Mutations in a minibinder against a Swt1 family HEPN protein

The target is a Swt1 family HEPN domain-containing protein from Bacillaceae.

Target sequence: MNQQEMQMMTEAYYQLIQIEMHLRSVIKEKMTEKYGVHWHTILSKRVKNATIRKNFDDLEYYQVVSYFNILPSLNSIYPTKLKLQLRSLGDIRNKIAHHKMLNEEEFNRLNEVYEKLCSSLSVV

Starting binder sequence: MTEAERRVVIEFFREVGEGLINILIERGRYNSRVRRIKRSLKRALREEDLEAAEDYVDELFDIVN

Computed backbone of the complex, before any changes:
Amino acid sequence: MNQQEMQMMTEAYYQLIQIEMHLRSVIKEKMTEKYGVHWHTILSKRVKNATIRKNFDDLEYYQVVSYFNILPSLNSIYPTKLKLQLRSLGDIRNKIAHHKMLNEEEFNRLNEVYEKLCSSLSVV
Amino acid sequence: MTEAERRVVIEFFREVGEGLINILIERGRYNSRVRRIKRSLKRALREEDLEAAEDYVDELFDIVN
Repeated sequence: MNQQEMQMMTEAYYQLIQIEMHLRSVIKEKMTEKYGVHWHTILSKRVKNATIRKNFDDLEYYQVVSYFNILPSLNSIYPTKLKLQLRSLGDIRNKIAHHKMLNEEEFNRLNEVYEKLCSSLSVV
Repeated sequence: MTEAERRVVIEFFREVGEGLINILIERGRYNSRVRRIKRSLKRALREEDLEAAEDYVDELFDIVN
């Protein structure tokens, strides 16, 4: 792996982290406002489904993204196209987790979502 | 559990149940089983039967996952 490929993969990893942190923050803010700080515990302590019995901060990427479809209060925050793009990033996340290189098209797809959701977050 | 906490739980389960059923409708999985769960969950929530509502929401999660 050359230096430019390493820099691209480092940037991709950074962008994925920022996207996921942003999604979690949006969910927490909206659901806390509506149901209180223990909103997820209402669900996780009461249902048997193993994927839901985690703390919210321990949920996997796919579970976090799914809340924008499961929870009507969150359903209108992002347009349908963006929600589909977020779901499709799962293949990119899996490639990075298996130490596979992204091609330019995959990186551009990731960067488009990042720019729509997170680019303002890098300005403090 | 306080009355305020009870109302929050009921409204949250109502929201979650609505969302899970909508997902199943969008996936073409709105079969007779799901329709019965929808009716039963609506009744459980109206009657404030939280144990029944928990079981129905849990069943919806199992179908969706």

Every structure and binding outcome here comes from computation, and nothing has been measured.

The first design takes the starting binder as its reference and changes V to P at position 8, where the helix 1 valine rests against target Y35. Following this mutation, the complex shows greatly impaired predicted binding. The proline only grazes target Y35 and I42, and binder N65 loses its hydrogen bonds to target N49 and T51. Proline lacks a backbone amide hydrogen, so it probably disturbs the helix as well as the packing.

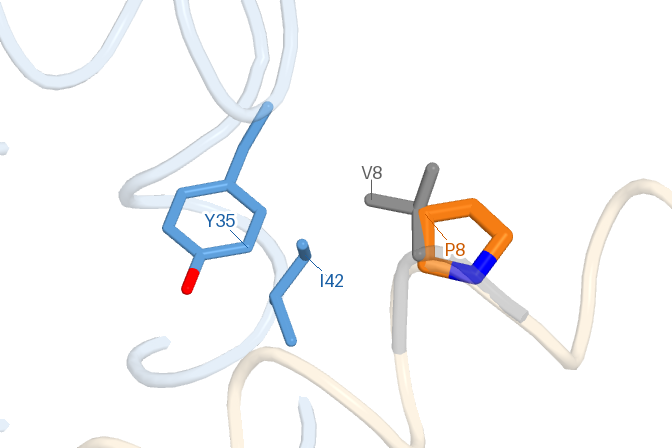
V to P at position 8 beside target Y35 and I42, with the old side chain gray, the new one orange and target residues blue. Dashes in these pictures mark polar contacts in a single prediction; some don't hold up in repeat predictions, and the text doesn't count them.

The next design changes F to Q at position 12, whose ring lies among target M31, Y35, W39, I42 and L43. The sequence containing it is predicted to bind much more loosely. Glutamine hydrogen-bonds to the target's W39 backbone but gives up M31 and L43, suggesting that a polar amide is a poor substitute in this hydrophobic patch.

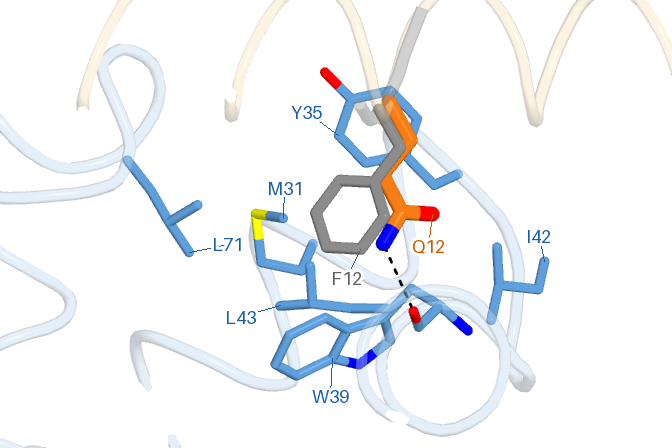
F to Q at position 12, with target M31, Y35, W39, I42 and L43.

Two mutations come together: E to N at position 15 and D to Y at position 62. Binder E15 forms a salt bridge with target K34 and hydrogen bonds with Y35 and S73, while binder D62 hydrogen-bonds to target N49. Placed in the reference, the pair shifts predicted binding very unfavorably. No reliable bound arrangement emerges. A shorter, neutral asparagine may fail to sustain the glutamate's network, though the two effects cannot be separated.

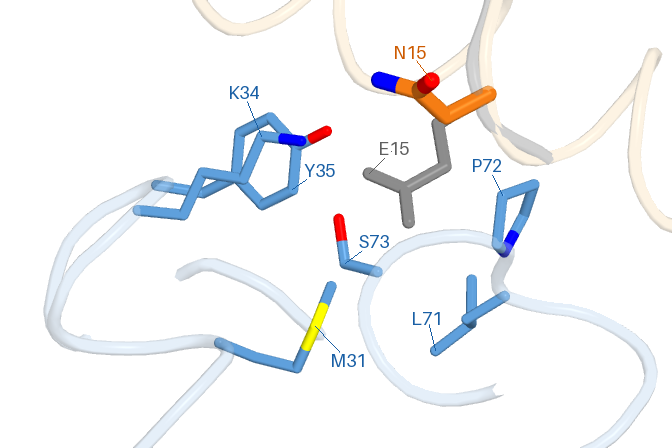
E to N at position 15, overlaid on the reference pose, with target K34, Y35 and S73.

The mutation F to L at position 13 replaces a ring that contacts target I42 and R46. Its predicted effect is affinity-enhancing. The binder shifts, bringing its L13 against target I52. Binder M1 and E5 gain contacts with target R46, and E5 also meets target I42, while binder F12 leaves target W39 and I42. The smaller hydrophobic side chain may let helix 1 settle more favorably. This design becomes the reference.

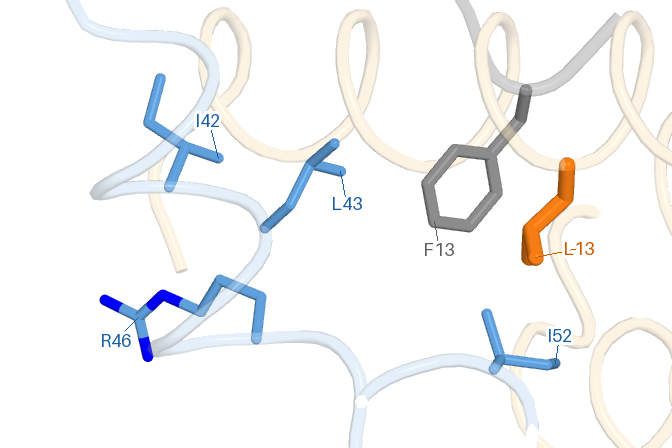
F to L at position 13, with target I42, R46 and I52.

Another design combines V to Y at position 8 with D to H at position 58. Binder V8 now touches target Y35, I42 and L43, and binder D58 contacts target N49 and hydrogen-bonds to T51. When it comes to this pair, predicted binding gets far worse. The binder cannot be placed with confidence, so no contacts explain the result. Tyrosine may be too large for the valine's site, but histidine could also contribute.

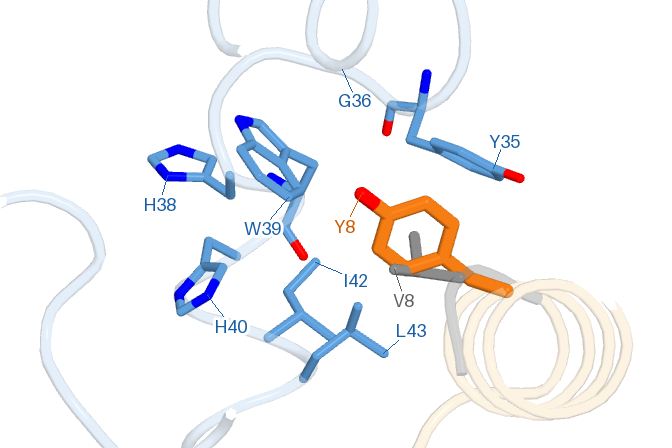
V to Y at position 8, with target Y35, W39, I42 and L43.

The mutation G to S at position 19 adds a side chain where helix 1 just brushes target I70 and P72. If it is made, binding is expected to be much poorer. The prediction gives no dependable placement. One possibility is that the helix passes too close to the target here to accommodate even serine.

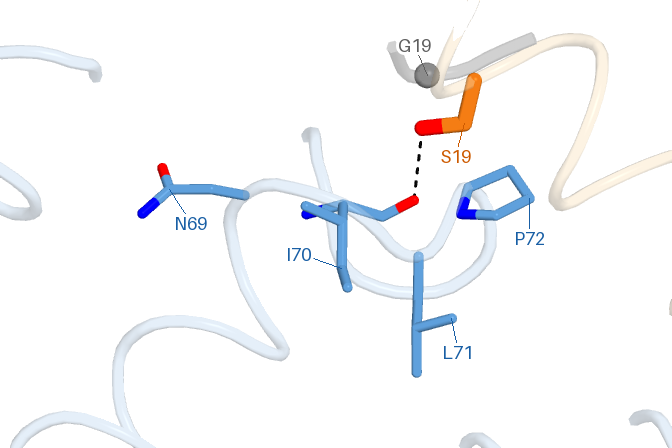
G to S at position 19, with target I70, L71 and P72.

Next comes D to Q at position 58, replacing the helix 3 aspartate that touches target N49 and hydrogen-bonds to T51. Following this mutation, the complex shows essentially unchanged predicted binding. Glutamine keeps only a faint contact with target N49, while binder D55 gains a salt bridge to target K48. The lost hydrogen bond seems dispensable or compensated. The reference keeps D58.

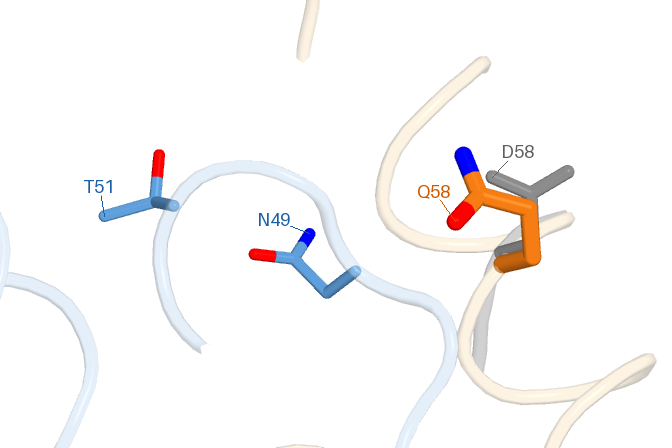
D to Q at position 58, with target N49 and T51.

The same D to Q at position 58 is then paired with V to Y at position 9, where valine lies against target R46. The sequence containing both is predicted to bind far more loosely. Tyrosine reaches target I42, L43 and R46, but binder E5 loses its salt bridge and binder V8 loses target L43. Since the glutamine alone is neutral, tyrosine is the likely cause, perhaps because its bulk displaces its neighbors.

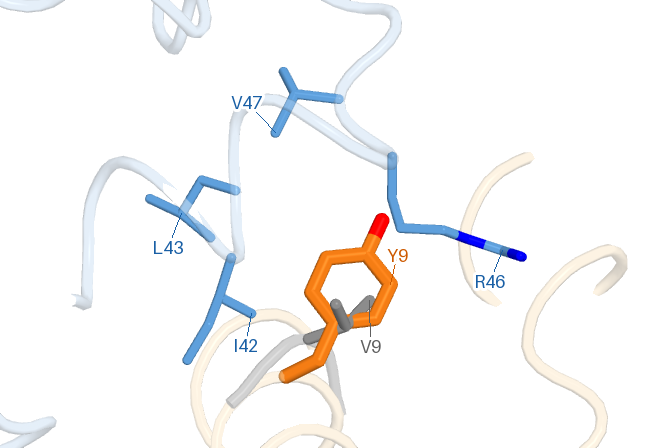
V to Y at position 9, with target I42, L43 and R46.

The mutation E to Y at position 15 replaces the glutamate that pairs with target K34, hydrogen-bonds to Y35 and S73, and rests on L71 and P72. Placed in the reference, it moves predicted binding in a sharply unfavorable direction. No well-defined complex results. As with asparagine, the charge is gone, which suggests that this site needs a carboxylate able to accept several hydrogen bonds.

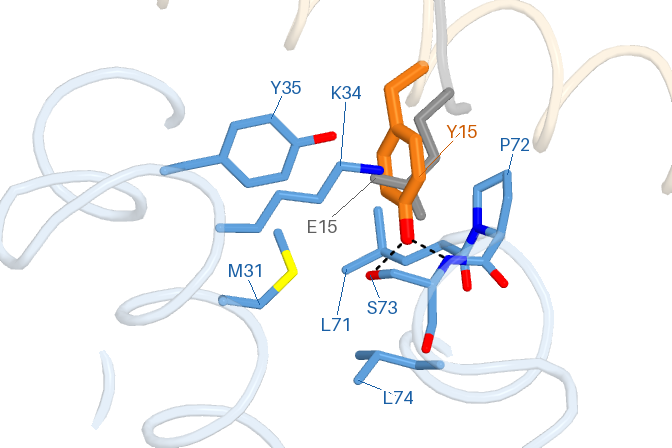
E to Y at position 15, with target K34, Y35, P72 and S73.

In helix 3, E to L at position 54 accompanies V to W at position 57. Binder E54 touches target V47, N49 and I52 and hydrogen-bonds to the backbone of K48 and N49, while binder V57 touches target I52. The pair is predicted to be strongly affinity-reducing. Leucine meets target R46 and V47, and tryptophan meets V47 and N49. Leucine's side chain cannot hydrogen-bond to this target loop and tryptophan may crowd it, so either could be responsible.

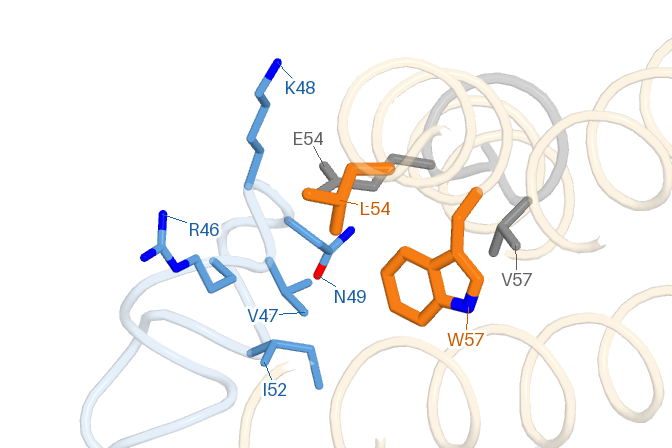
E to L at position 54 and V to W at position 57, with target R46, V47, N49 and I52.

The following design changes V to H at position 9 and V to E at position 57. These valines contact target R46 and I52, respectively. With this pair, modelled binding gets much worse. The binder shifts, histidine lies against target I42, and glutamate finds no lasting partner. As with tyrosine at position 9, binder E5 loses its salt bridge and binder V8 loses target L43. That hints at crowding, although neither mutation is tested alone.

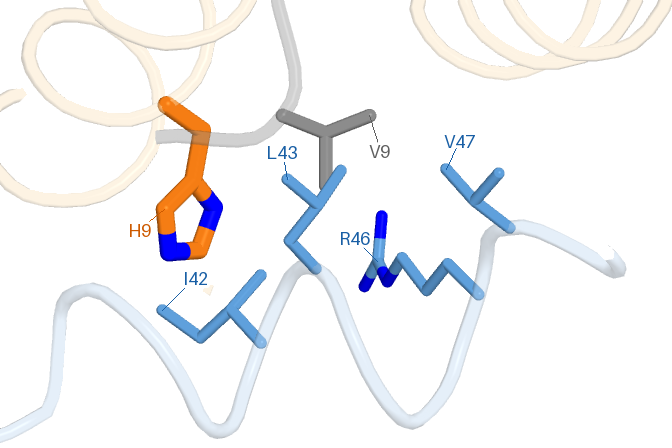
V to H at position 9, with target I42, L43 and R46.

In helix 1, E to V at position 5 joins E to D at position 11. Binder E5 touches target I42 and forms a salt bridge with R46, and binder E11 leans on target Y35. If both mutations are made, binding is expected to be poorer. Valine makes no persistent contact, and aspartate scarcely reaches target Y35. Both side chains are shorter, so lost reach at either position is a plausible cause.

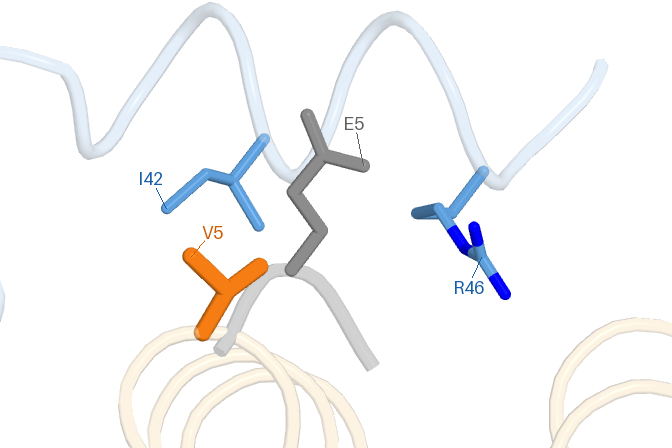
E to V at position 5, with target I42 and R46.

Another pairing is M to E at position 1 and D to N at position 58. Binder M1 rests on target R46, and binder D58 engages target N49 and T51. Following these mutations, the complex shows impaired predicted binding. Glutamate forms a salt bridge with target R46, and asparagine hydrogen-bonds to the K48 backbone. However, binder F12, V57 and F61 lose target F56, I52 and T51, respectively. These mixed changes do not clearly explain the decline.

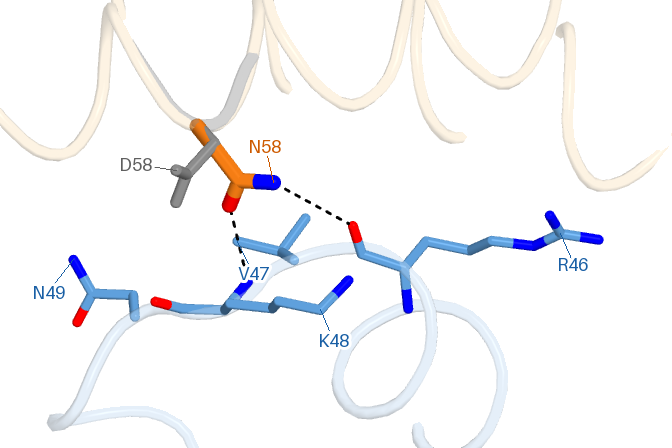
D to N at position 58, with the old binder overlaid on the new pose beside target V47, K48 and N49.

The mutation F to Q at position 61 replaces a helix 3 ring lying against target T51, I52 and N55. The sequence containing it is predicted to bind more tightly. Glutamine itself only skims target I70, but binder F12 trades target F56 for I52 and L71. That trade also appears with the neutral mutation at position 58, so it cannot be the whole explanation. A flexible amide may suit these partly polar surroundings better than a bulky ring. This design becomes the reference, carrying L13 and Q61.

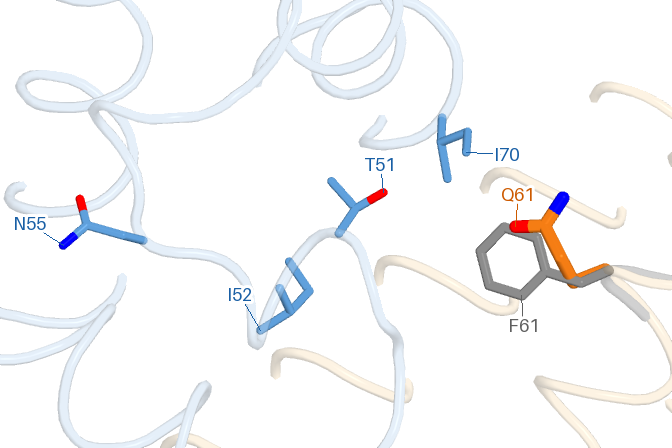
F to Q at position 61, with target T51, I52, N55 and I70.

Next, E to L at position 18 is combined with E to D at position 54. Binder E18 contacts target P72, while binder E54 lies against target V47 and K48 and hydrogen-bonds to the K48 backbone. Placed in the reference, the pair shifts computed binding very unfavorably. Aspartate retains the same partners, whereas leucine hardly meets target P72. Weaker packing there may matter, but the contacts do not account for so large a drop or assign it to one mutation.

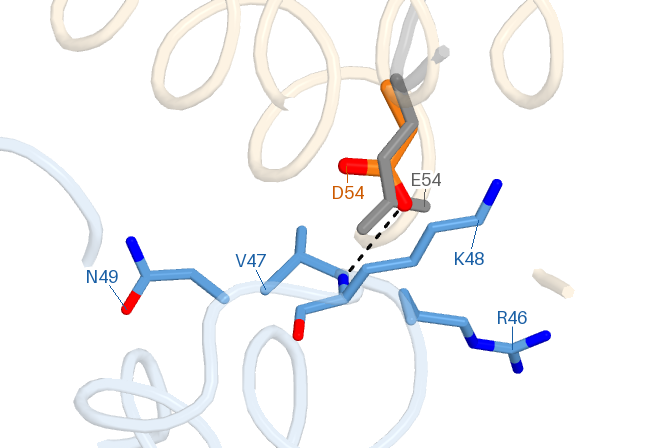
E to D at position 54, with target R46, V47, K48 and N49.

The mutation I to S at position 23 replaces a helix 1 side chain that sits against target I70. The prediction marks it as affinity-reducing. Serine makes no stable contact, binder L20 also loses target I70, and binder E18 loses target P72. Isoleucine's hydrophobic bulk probably helps hold this stretch of helix against the target.

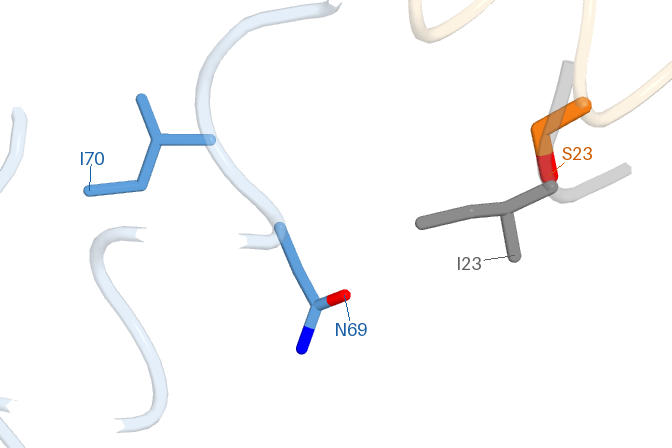
I to S at position 23, with target N69 and I70.

Another design changes V to M at position 16 and E to N at position 54. Binder V16 only grazes target I70 and L71, and binder E54 contacts target V47 and K48, hydrogen-bonding to the latter's backbone. For this pair, predicted binding gets better. Methionine nestles against target N49, I70 and L71, and asparagine hydrogen-bonds to the backbone of both R46 and K48. Binder Q61 gains a hydrogen bond to target N49 and binder L13 meets target V47, although binder E5 loses its salt bridge. Fuller packing and added hydrogen bonding could each help, but their shares are unknown. Both mutations enter the reference.

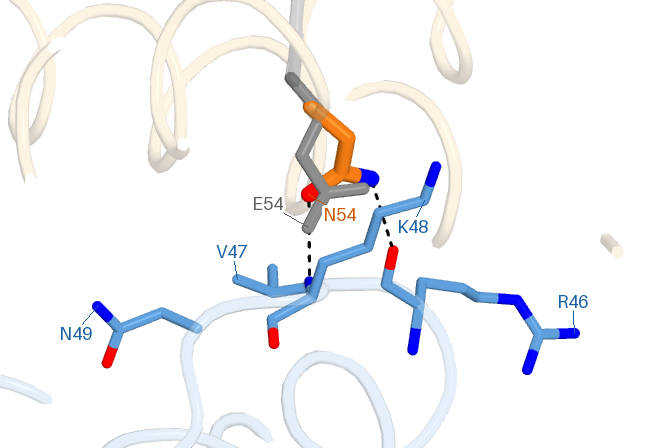
E to N at position 54, with target R46, V47, K48 and N49.

The best design overall carries F to L at position 13, V to M at position 16, E to N at position 54 and F to Q at position 61. Its predicted binding is far better than that of the starting binder, and its interface is modelled with confidence.

Final binder sequence: MTEAERRVVIEFLREMGEGLINILIERGRYNSRVRRIKRSLKRALREEDLEAANDYVDELQDIVN

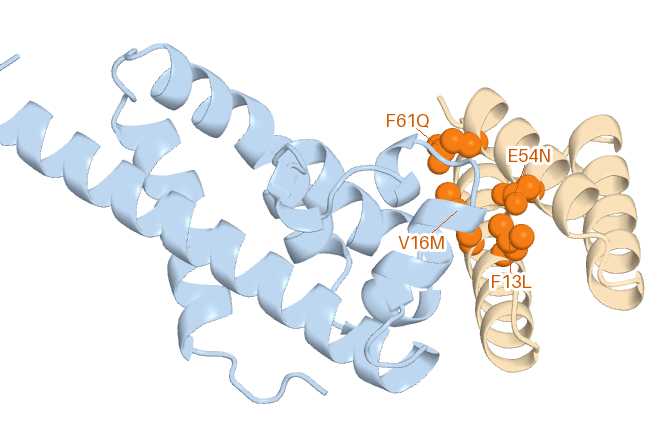
The whole final complex, with the target pale blue, the binder pale orange and side chains that differ from the start as orange spheres.

For this target, the predictions favor a hydrophobic face on binder helix 1 with closely matched side-chain sizes. Binder F12 sits at its center, among target M31, Y35, L43, V47, I52 and L71. Compact valines suit binder positions 8 and 9, leucine is preferred to phenylalanine at 13, and binder M16, L20 and I23 cover target I70. Beside this face, the predictions favor glutamate at position 15 for target K34, Y35 and S73, and glycine at position 19.

On helix 3, they favor polar amides facing the target's R46 to N49 stretch: glutamine at position 61 and asparagine at 54, the latter supported only together with M16. Position 58 tolerates glutamine. The predictions argue against proline at 8, a bulky ring at 9, polar replacements at 12 or 23, loss of the carboxylate at 15 and even a small side chain at 19. The mutations tried at binder positions 1, 5, 11, 18, 57 and 62 fare poorly in pairs, so they merit caution, but their individual effects remain unresolved.